# Mutating a minibinder against a redoxin domain-containing protein

The binder covers a patch of loops and adjoining helices on its target, a redoxin domain-containing protein. Phenylalanines, prolines and valines make much of this surface hydrophobic, with polar and charged residues alongside.

Target sequence: MAVEVGDEAPDFTLVDEENVQVRLSDLRGRNVVLLFYPFDFSPVCTTELKEITRTRGRYDAAGAEVFGVSVDSWFTHRAFKRDEQLSARLLADFHPKGAVASRYGAYVDEAGFATRLTFVIDSKGIVRRKVVSSVPEARNAEEYLEALADCPL

The 63-residue starting minibinder: DRRLSREEAERRVEEFLREEFPDNPEAQRLFRKYVKANLDGLGSLTESQLEGPARFYKLVFNQ

Predicted complex (target, then binder):
Amino acid sequence: MAVEVGDEAPDFTLVDEENVQVRLSDLRGRNVVLLFYPFDFSPVCTTELKEITRTRGRYDAAGAEVFGVSVDSWFTHRAFKRDEQLSARLLADFHPKGAVASRYGAYVDEAGFATRLTFVIDSKGIVRRKVVSSVPEARNAEEYLEALADCPL
Amino acid sequence: DRRLSREEAERRVEEFLREEFPDNPEAQRLFRKYVKANLDGLGSLTESQLEGPARFYKLVFNQ
Repeated sequence: MAVEVGDEAPDFTLVDEENVQVRLSDLRGRNVVLLFYPFDFSPVCTTELKEITRTRGRYDAAGAEVFGVSVDSWFTHRAFKRDEQLSARLLADFHPKGAVASRYGAYVDEAGFATRLTFVIDSKGIVRRKVVSSVPEARNAEEYLEALADCPL
Repeated sequence: DRRLSREEAERRVEEFLREEFPDNPEAQRLFRKYVKANLDGLGSLTESQLEGPARFYKLVFNQ
């Protein structure tokens, strides 16, 4: 089932790039931007995550934490985050491969990676915006910031 | 899903890049970084772990 605006965001526990567990339901009280993407080191993904890094202060001001989610292991995430000096925490949807992406409707089974789907989730765990682009096209991060401006905090 | 040695994976990467991106040094650089990071972290790759990213690069760079 696809996750839509107004739904409670499906809970999950994934490890970040330092092998630290992140459970979505533990983040109540914070807004969350959940950015699914295909693979580390790819050009569009890198551009998107570097833009998030450049504008980190705007997310901080909105009380928001930004997570990138891909099928890569936490080893690859760590290398990617260090190499590109990214601010976002990167979550390893590695095993079972793409299980969280599948739950959010972001996983492409035959291709084996997540699509470019972003969820803006408010401090009560409710999806406020869903932003989609095709695999070769970057998402517009201003849509995330616009949605966050409408989230109570 | 067959597991590739580092040498087999690296050979496949170079063949892929020569065939698909001979004149695209950015694609070459990024794909090599991706594969290296995975080999360094995981020790080896399966064919599917290489084929997925390869298919993705064709979609992105051949547009």

Its second and third helices face the target. All structures and binding outcomes here are computed, not measured. Each design mutates the parent, the best design so far.

## Phe56 to Tyr

Binder Phe56, on helix 3, sits among target Pro38, Phe39, Ser42, Phe113 and Val135. Applied to the starting design, Tyr is predicted to favor binding. It keeps those contacts, reaches target Pro43 and hydrogen-bonds to Arg116, so it probably fills the site better. Tyr56 is carried forward.

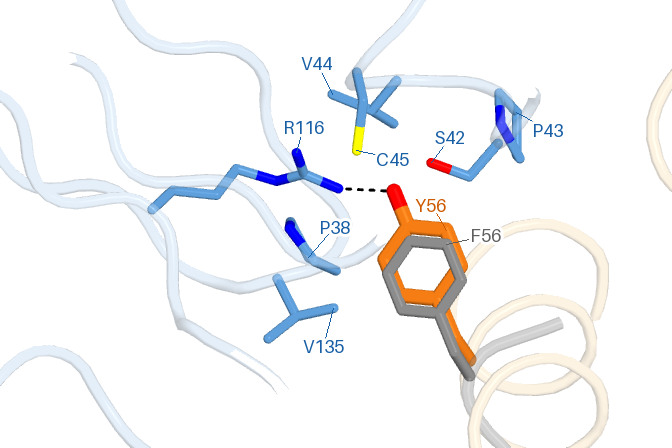
Phe56 to Tyr near target Ser42, Pro43 and Arg116, with the old side chain gray, the new one orange and target residues blue. Throughout, dashed lines are the polar contacts of just the one model drawn; the description keeps to bonds found in a majority of the models.

## Leu30 to Met and Tyr56 to Pro

Binder Leu30, on helix 2, touches target Phe41 and Pro43, while Tyr56 occupies the site just described. With Met30 and Pro56, the complex is expected to form far less readily. Met30 keeps only Pro43, and Pro56 loses target Pro38, Ser42, Pro43 and Arg116. Proline may underfill the site and strain helix 3, though neither mutation is tested alone.

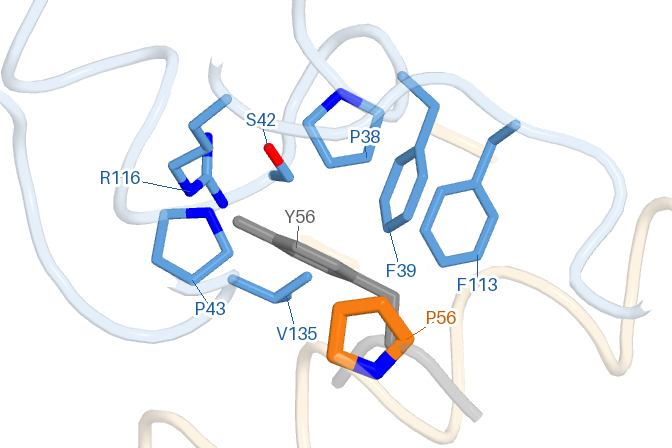
Tyr56 to Pro among target Phe39, Phe113 and Val135.

## Phe31 to His

Binder Phe31, on helix 2, only grazes target Phe41. Histidine makes the modelled binder less sticky toward the target. It has no lasting target contact, and binder Tyr57 loses target Ser42. The phenylalanine may support the binder's own fold, but the contacts do not settle this.

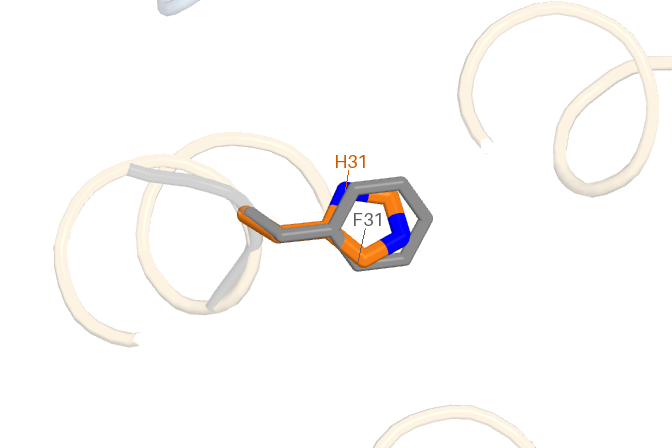
Phe31 to His, with no target residue near enough to draw.

## Phe61 to Thr

Binder Phe61, on helix 3, rests against target Pro43. For predicted binding, Thr is neutral. It only brushes Pro43, but binder Val60 gains target Val135 and Pro136, which may compensate. The parent keeps Phe61.

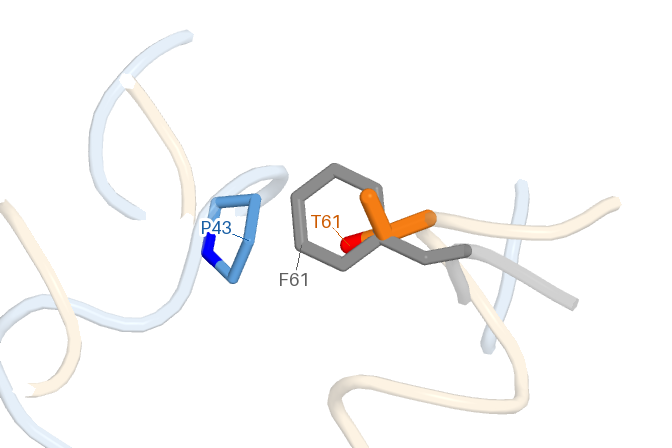
Phe61 to Thr beside target Pro43.

## Leu30 to Trp and Tyr34 to Val

On binder helix 2, Leu30 meets target Phe41 and Pro43, and Tyr34 meets target Phe39 and Phe41. The variant with Trp30 and Val34 is predicted to be a weaker binder. Trp30 adds target Thr46, while Val34 loses Phe39. Lost aromatic packing is a plausible cause, but the tryptophan could also contribute.

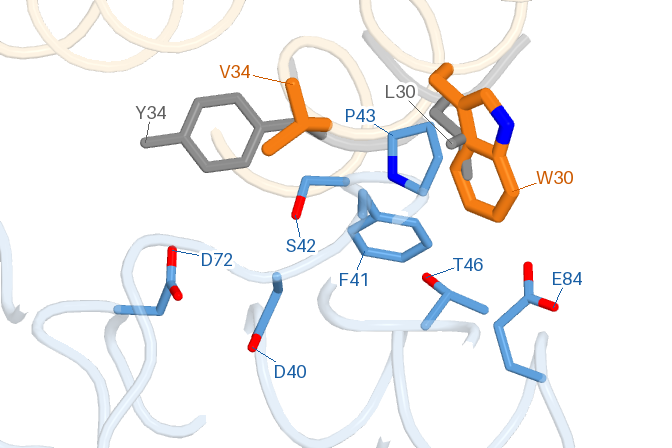
Leu30 to Trp and Tyr34 to Val around target Phe41, Pro43 and Thr46.

## Gly41 to Ile

Binder Gly41, on helix 2, scarcely reaches target Phe75. After mutation to Ile, the binder is expected to bind more loosely. Ile41 contacts target Phe75 and Thr76, but binder Asn38 loses its hydrogen bond to Thr76 and binder Leu42 leaves target Phe94. The added bulk seems to displace its neighbors.

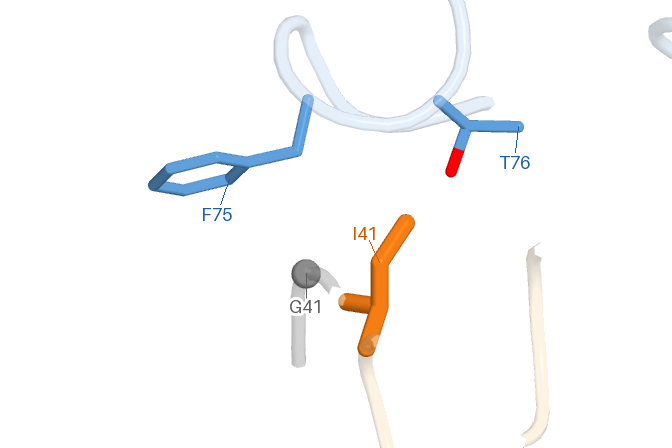
Gly41 to Ile facing target Phe75 and Thr76.

## Tyr56 to Met

Binder Tyr56 fills its largely hydrophobic site and hydrogen-bonds to target Arg116. In the parent, Met is computed to be binding-neutral. It loses target Pro38 and Arg116 but keeps Phe39, Ser42, Pro43, Phe113 and Val135, suggesting that filling the site matters more than the hydrogen bond. Tyr56 stays.

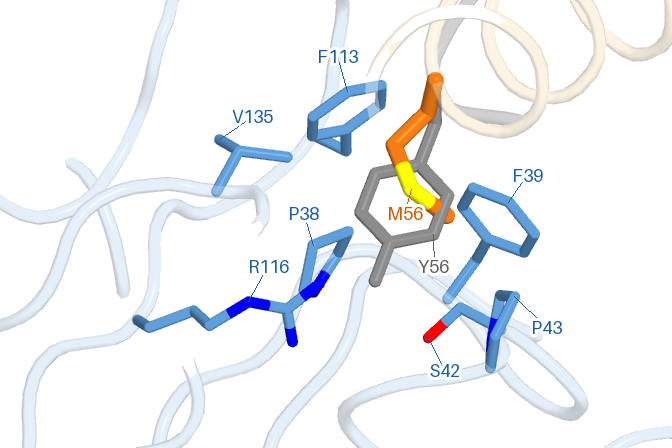
Tyr56 to Met among target Phe39, Pro43, Phe113 and Arg116.

## Gln63 to Val

Gln63, the binder's last residue, lies against target Pro136. If it becomes Val, the complex is predicted to form just as readily. Val63 makes no persistent contact, so this terminal interaction probably contributes little. The parent is unchanged.

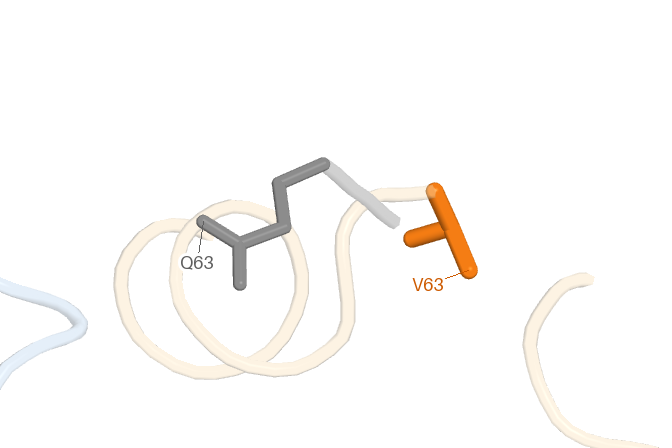
Gln63 to Val, with the old binder laid onto the new pose and no target residue close enough to draw.

## Tyr57 to Trp

Binder Tyr57, on helix 3, hydrogen-bonds to the backbone of target Phe41 and touches Ser42 and Pro43. Tryptophan renders the binder stickier in the prediction. It gives up the hydrogen bond and Pro43 to lie against Phe41 and Ser42, while binder Arg55 gains a hydrogen bond to the backbone of target Ala111. The broader ring probably covers this loop better. Trp57 joins Tyr56 in the parent.

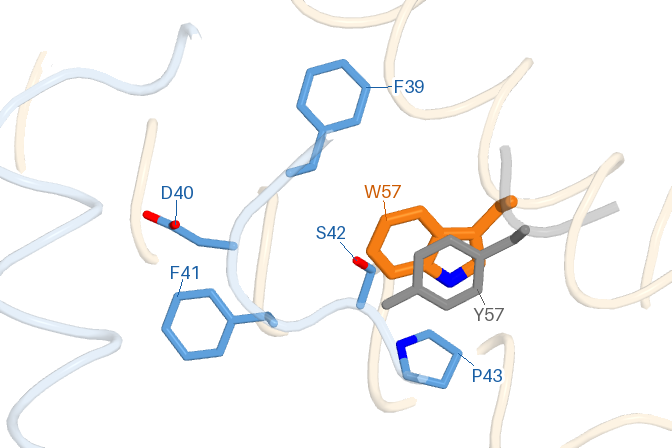
Tyr57 to Trp beside target Phe41, Ser42 and Pro43.

## Pro53 to Leu

Binder Pro53, on helix 3, sits against target Phe39. Leucine here is detrimental to predicted binding. It still touches Phe39, and although binder Asn38 loses its packing against target Thr76, the contacts offer no clear explanation. Proline's compact, rigid ring may simply seat the helix better.

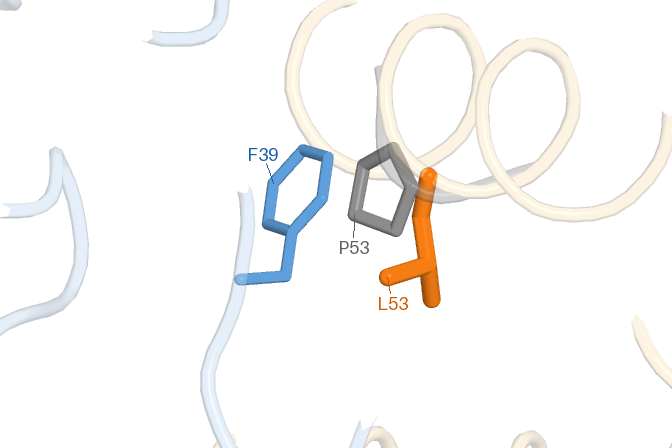
Pro53 to Leu against target Phe39.

## Tyr56 to Lys

In this parent, Tyr56 touches target Pro38, Phe39, Ser42, Phe113 and Val135 and hydrogen-bonds to Arg116. The Lys variant is predicted to be a far weaker binder. Its placement on the target is too uncertain to read contacts from. Burying a positive charge among hydrophobic groups, close to an arginine, is the likely problem.

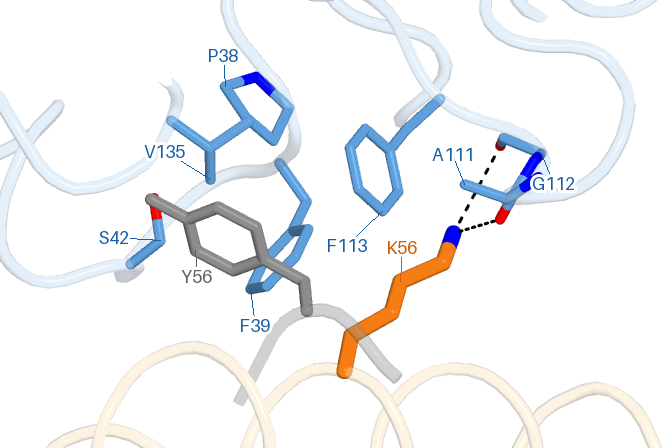
Tyr56 to Lys with target Phe39, Phe113 and Val135.

## Asn38 to Leu

Binder Asn38, on helix 2, nestles against target Thr76 and hydrogen-bonds to it. With Leu here, the binder is expected to bind much more loosely. Leu38 only skims target Asp72 and Thr76, and binder Leu42 loses target Phe75. Leucine is similar in size but its side chain cannot hydrogen-bond, which points to a need for polarity.

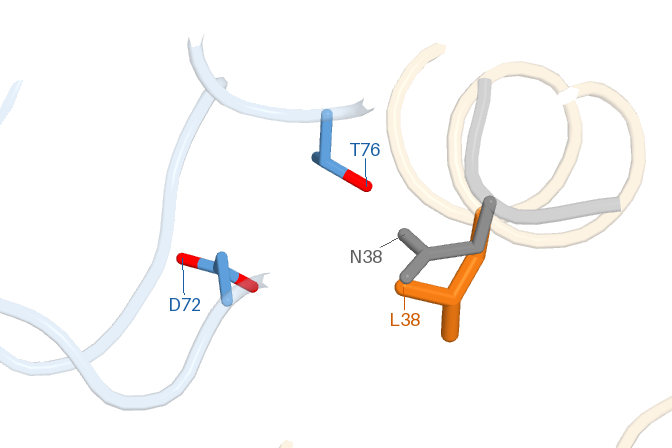
Asn38 to Leu near target Asp72 and Thr76.

## Arg55 to Glu

Binder Arg55, on helix 3, hydrogen-bonds to the backbone of target Glu110 and Ala111. Reversing its charge with Glu leaves computed binding about the same. Glu55 holds no steady contact, so those bonds probably add little, perhaps because water can replace them. The parent keeps Arg55.

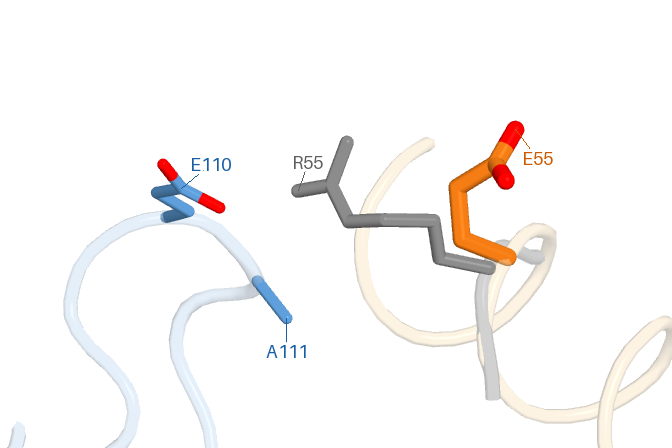
Arg55 to Glu beside target Glu110 and Ala111.

## Leu30 to Gln

Binder Leu30 now makes only glancing contact with target Phe41 and Pro43. With Gln in its place, the complex is predicted to form as readily as before. Gln30 and binder Trp57 both settle against Pro43. The position seems peripheral enough to accept a polar group, but the mutation is not kept.

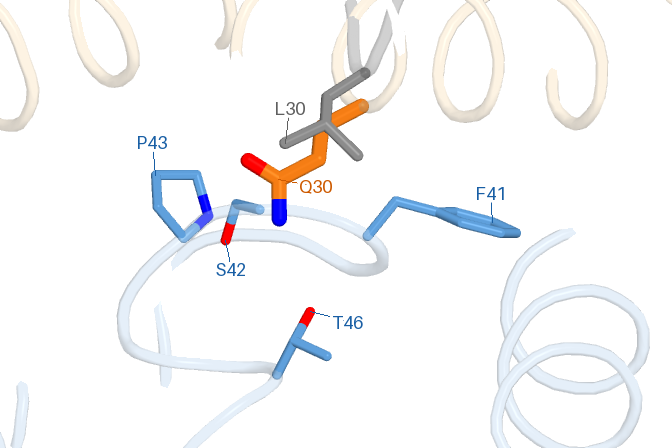
Leu30 to Gln near target Phe41 and Pro43.

## Lys33 to Arg and Asn38 to Asp

On binder helix 2, Lys33 touches target Phe41 and forms a salt bridge with Asp83, while Asn38 bonds to target Thr76. Together, Arg33 and Asp38 make the modelled binder less sticky. Arg33 adds a salt bridge to target Glu84, and Asp38 keeps the hydrogen bond but loses the packing. A carboxylate near target Asp72 may be unfavorable, although the two effects cannot be separated.

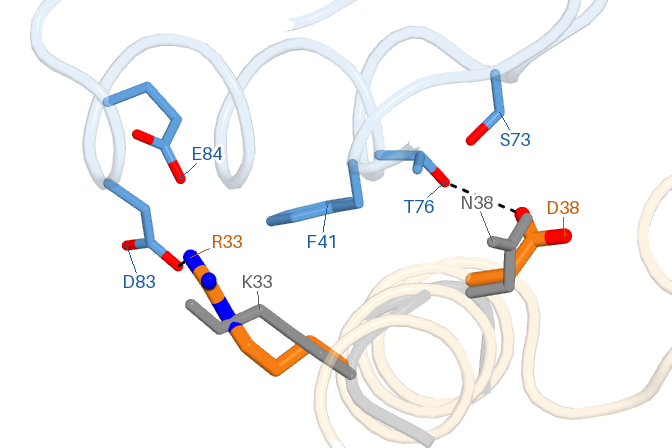
Lys33 to Arg and Asn38 to Asp with target Phe41, Thr76, Asp83 and Glu84.

## Leu30 to Tyr and Gly52 to Ser

Binder Leu30 brushes target Phe41 and Pro43, and Gly52, on helix 3, brushes target Phe39, Ala111 and Phe113. For predicted binding, Tyr30 with Ser52 is neutral. Ser52 hydrogen-bonds to the Ala111 backbone, Tyr30 merely grazes the target, and binder Val60 loses Pro43. Gain and loss may cancel, and the parent stands.

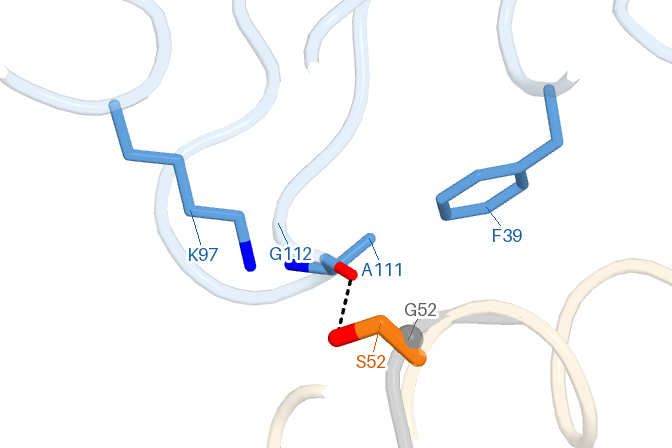
Gly52 to Ser near target Phe39, Lys97 and Ala111.

## Gly52 to Ser and Val60 to Ile

On binder helix 3, Gly52 hardly engages the target, and Val60 touches target Pro43. With Ser52 and Ile60, the binder is expected to bind more tightly. Ser52 hydrogen-bonds to target Lys97 and the Ala111 backbone and touches Gly112, while Ile60 spans target Pro43, Val44, Val135 and Pro136. Both the polar bonds and the wider hydrophobic contact may help, but neither mutation is tested alone. Both are kept.

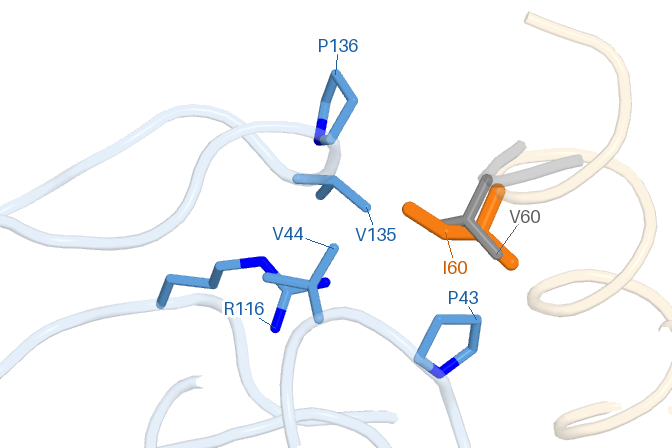
Val60 to Ile among target Pro43, Val44, Val135 and Pro136.

## What this target wants

The best design combines Gly52 to Ser, Phe56 to Tyr, Tyr57 to Trp and Val60 to Ile. It is predicted to bind far better than the start, with a confidently modelled interface.

Final sequence: DRRLSREEAERRVEEFLREEFPDNPEAQRLFRKYVKANLDGLGSLTESQLESPARYWKLIFNQ

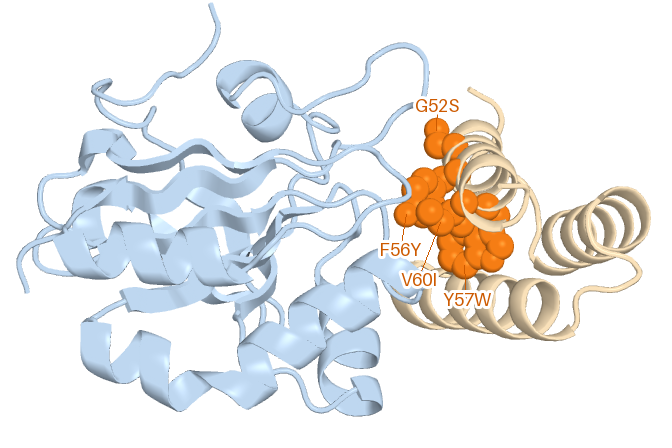
The final complex, with the target pale blue, the binder pale orange and side chains that differ from the start as orange spheres.

On binder helix 3, the predictions favor a large, uncharged side chain at 56, Tyr or Met, between target Phe39, Phe113 and Val135. They also favor Trp57 over target Phe41, Pro53 against target Phe39, and small, polar Ser52 together with hydrophobic Ile60.

On helix 2, they favor the neutral amide of Asn38 facing target Thr76, along with keeping binder Phe31, Gly41 and, less certainly, an aromatic ring at 34. Binder positions 30, 55, 61 and 63 appear more tolerant.

The predictions argue against lysine and probably proline at 56, leucine and possibly aspartate at 38, and branched bulk at 41, where new contacts seem to come at the expense of neighboring ones.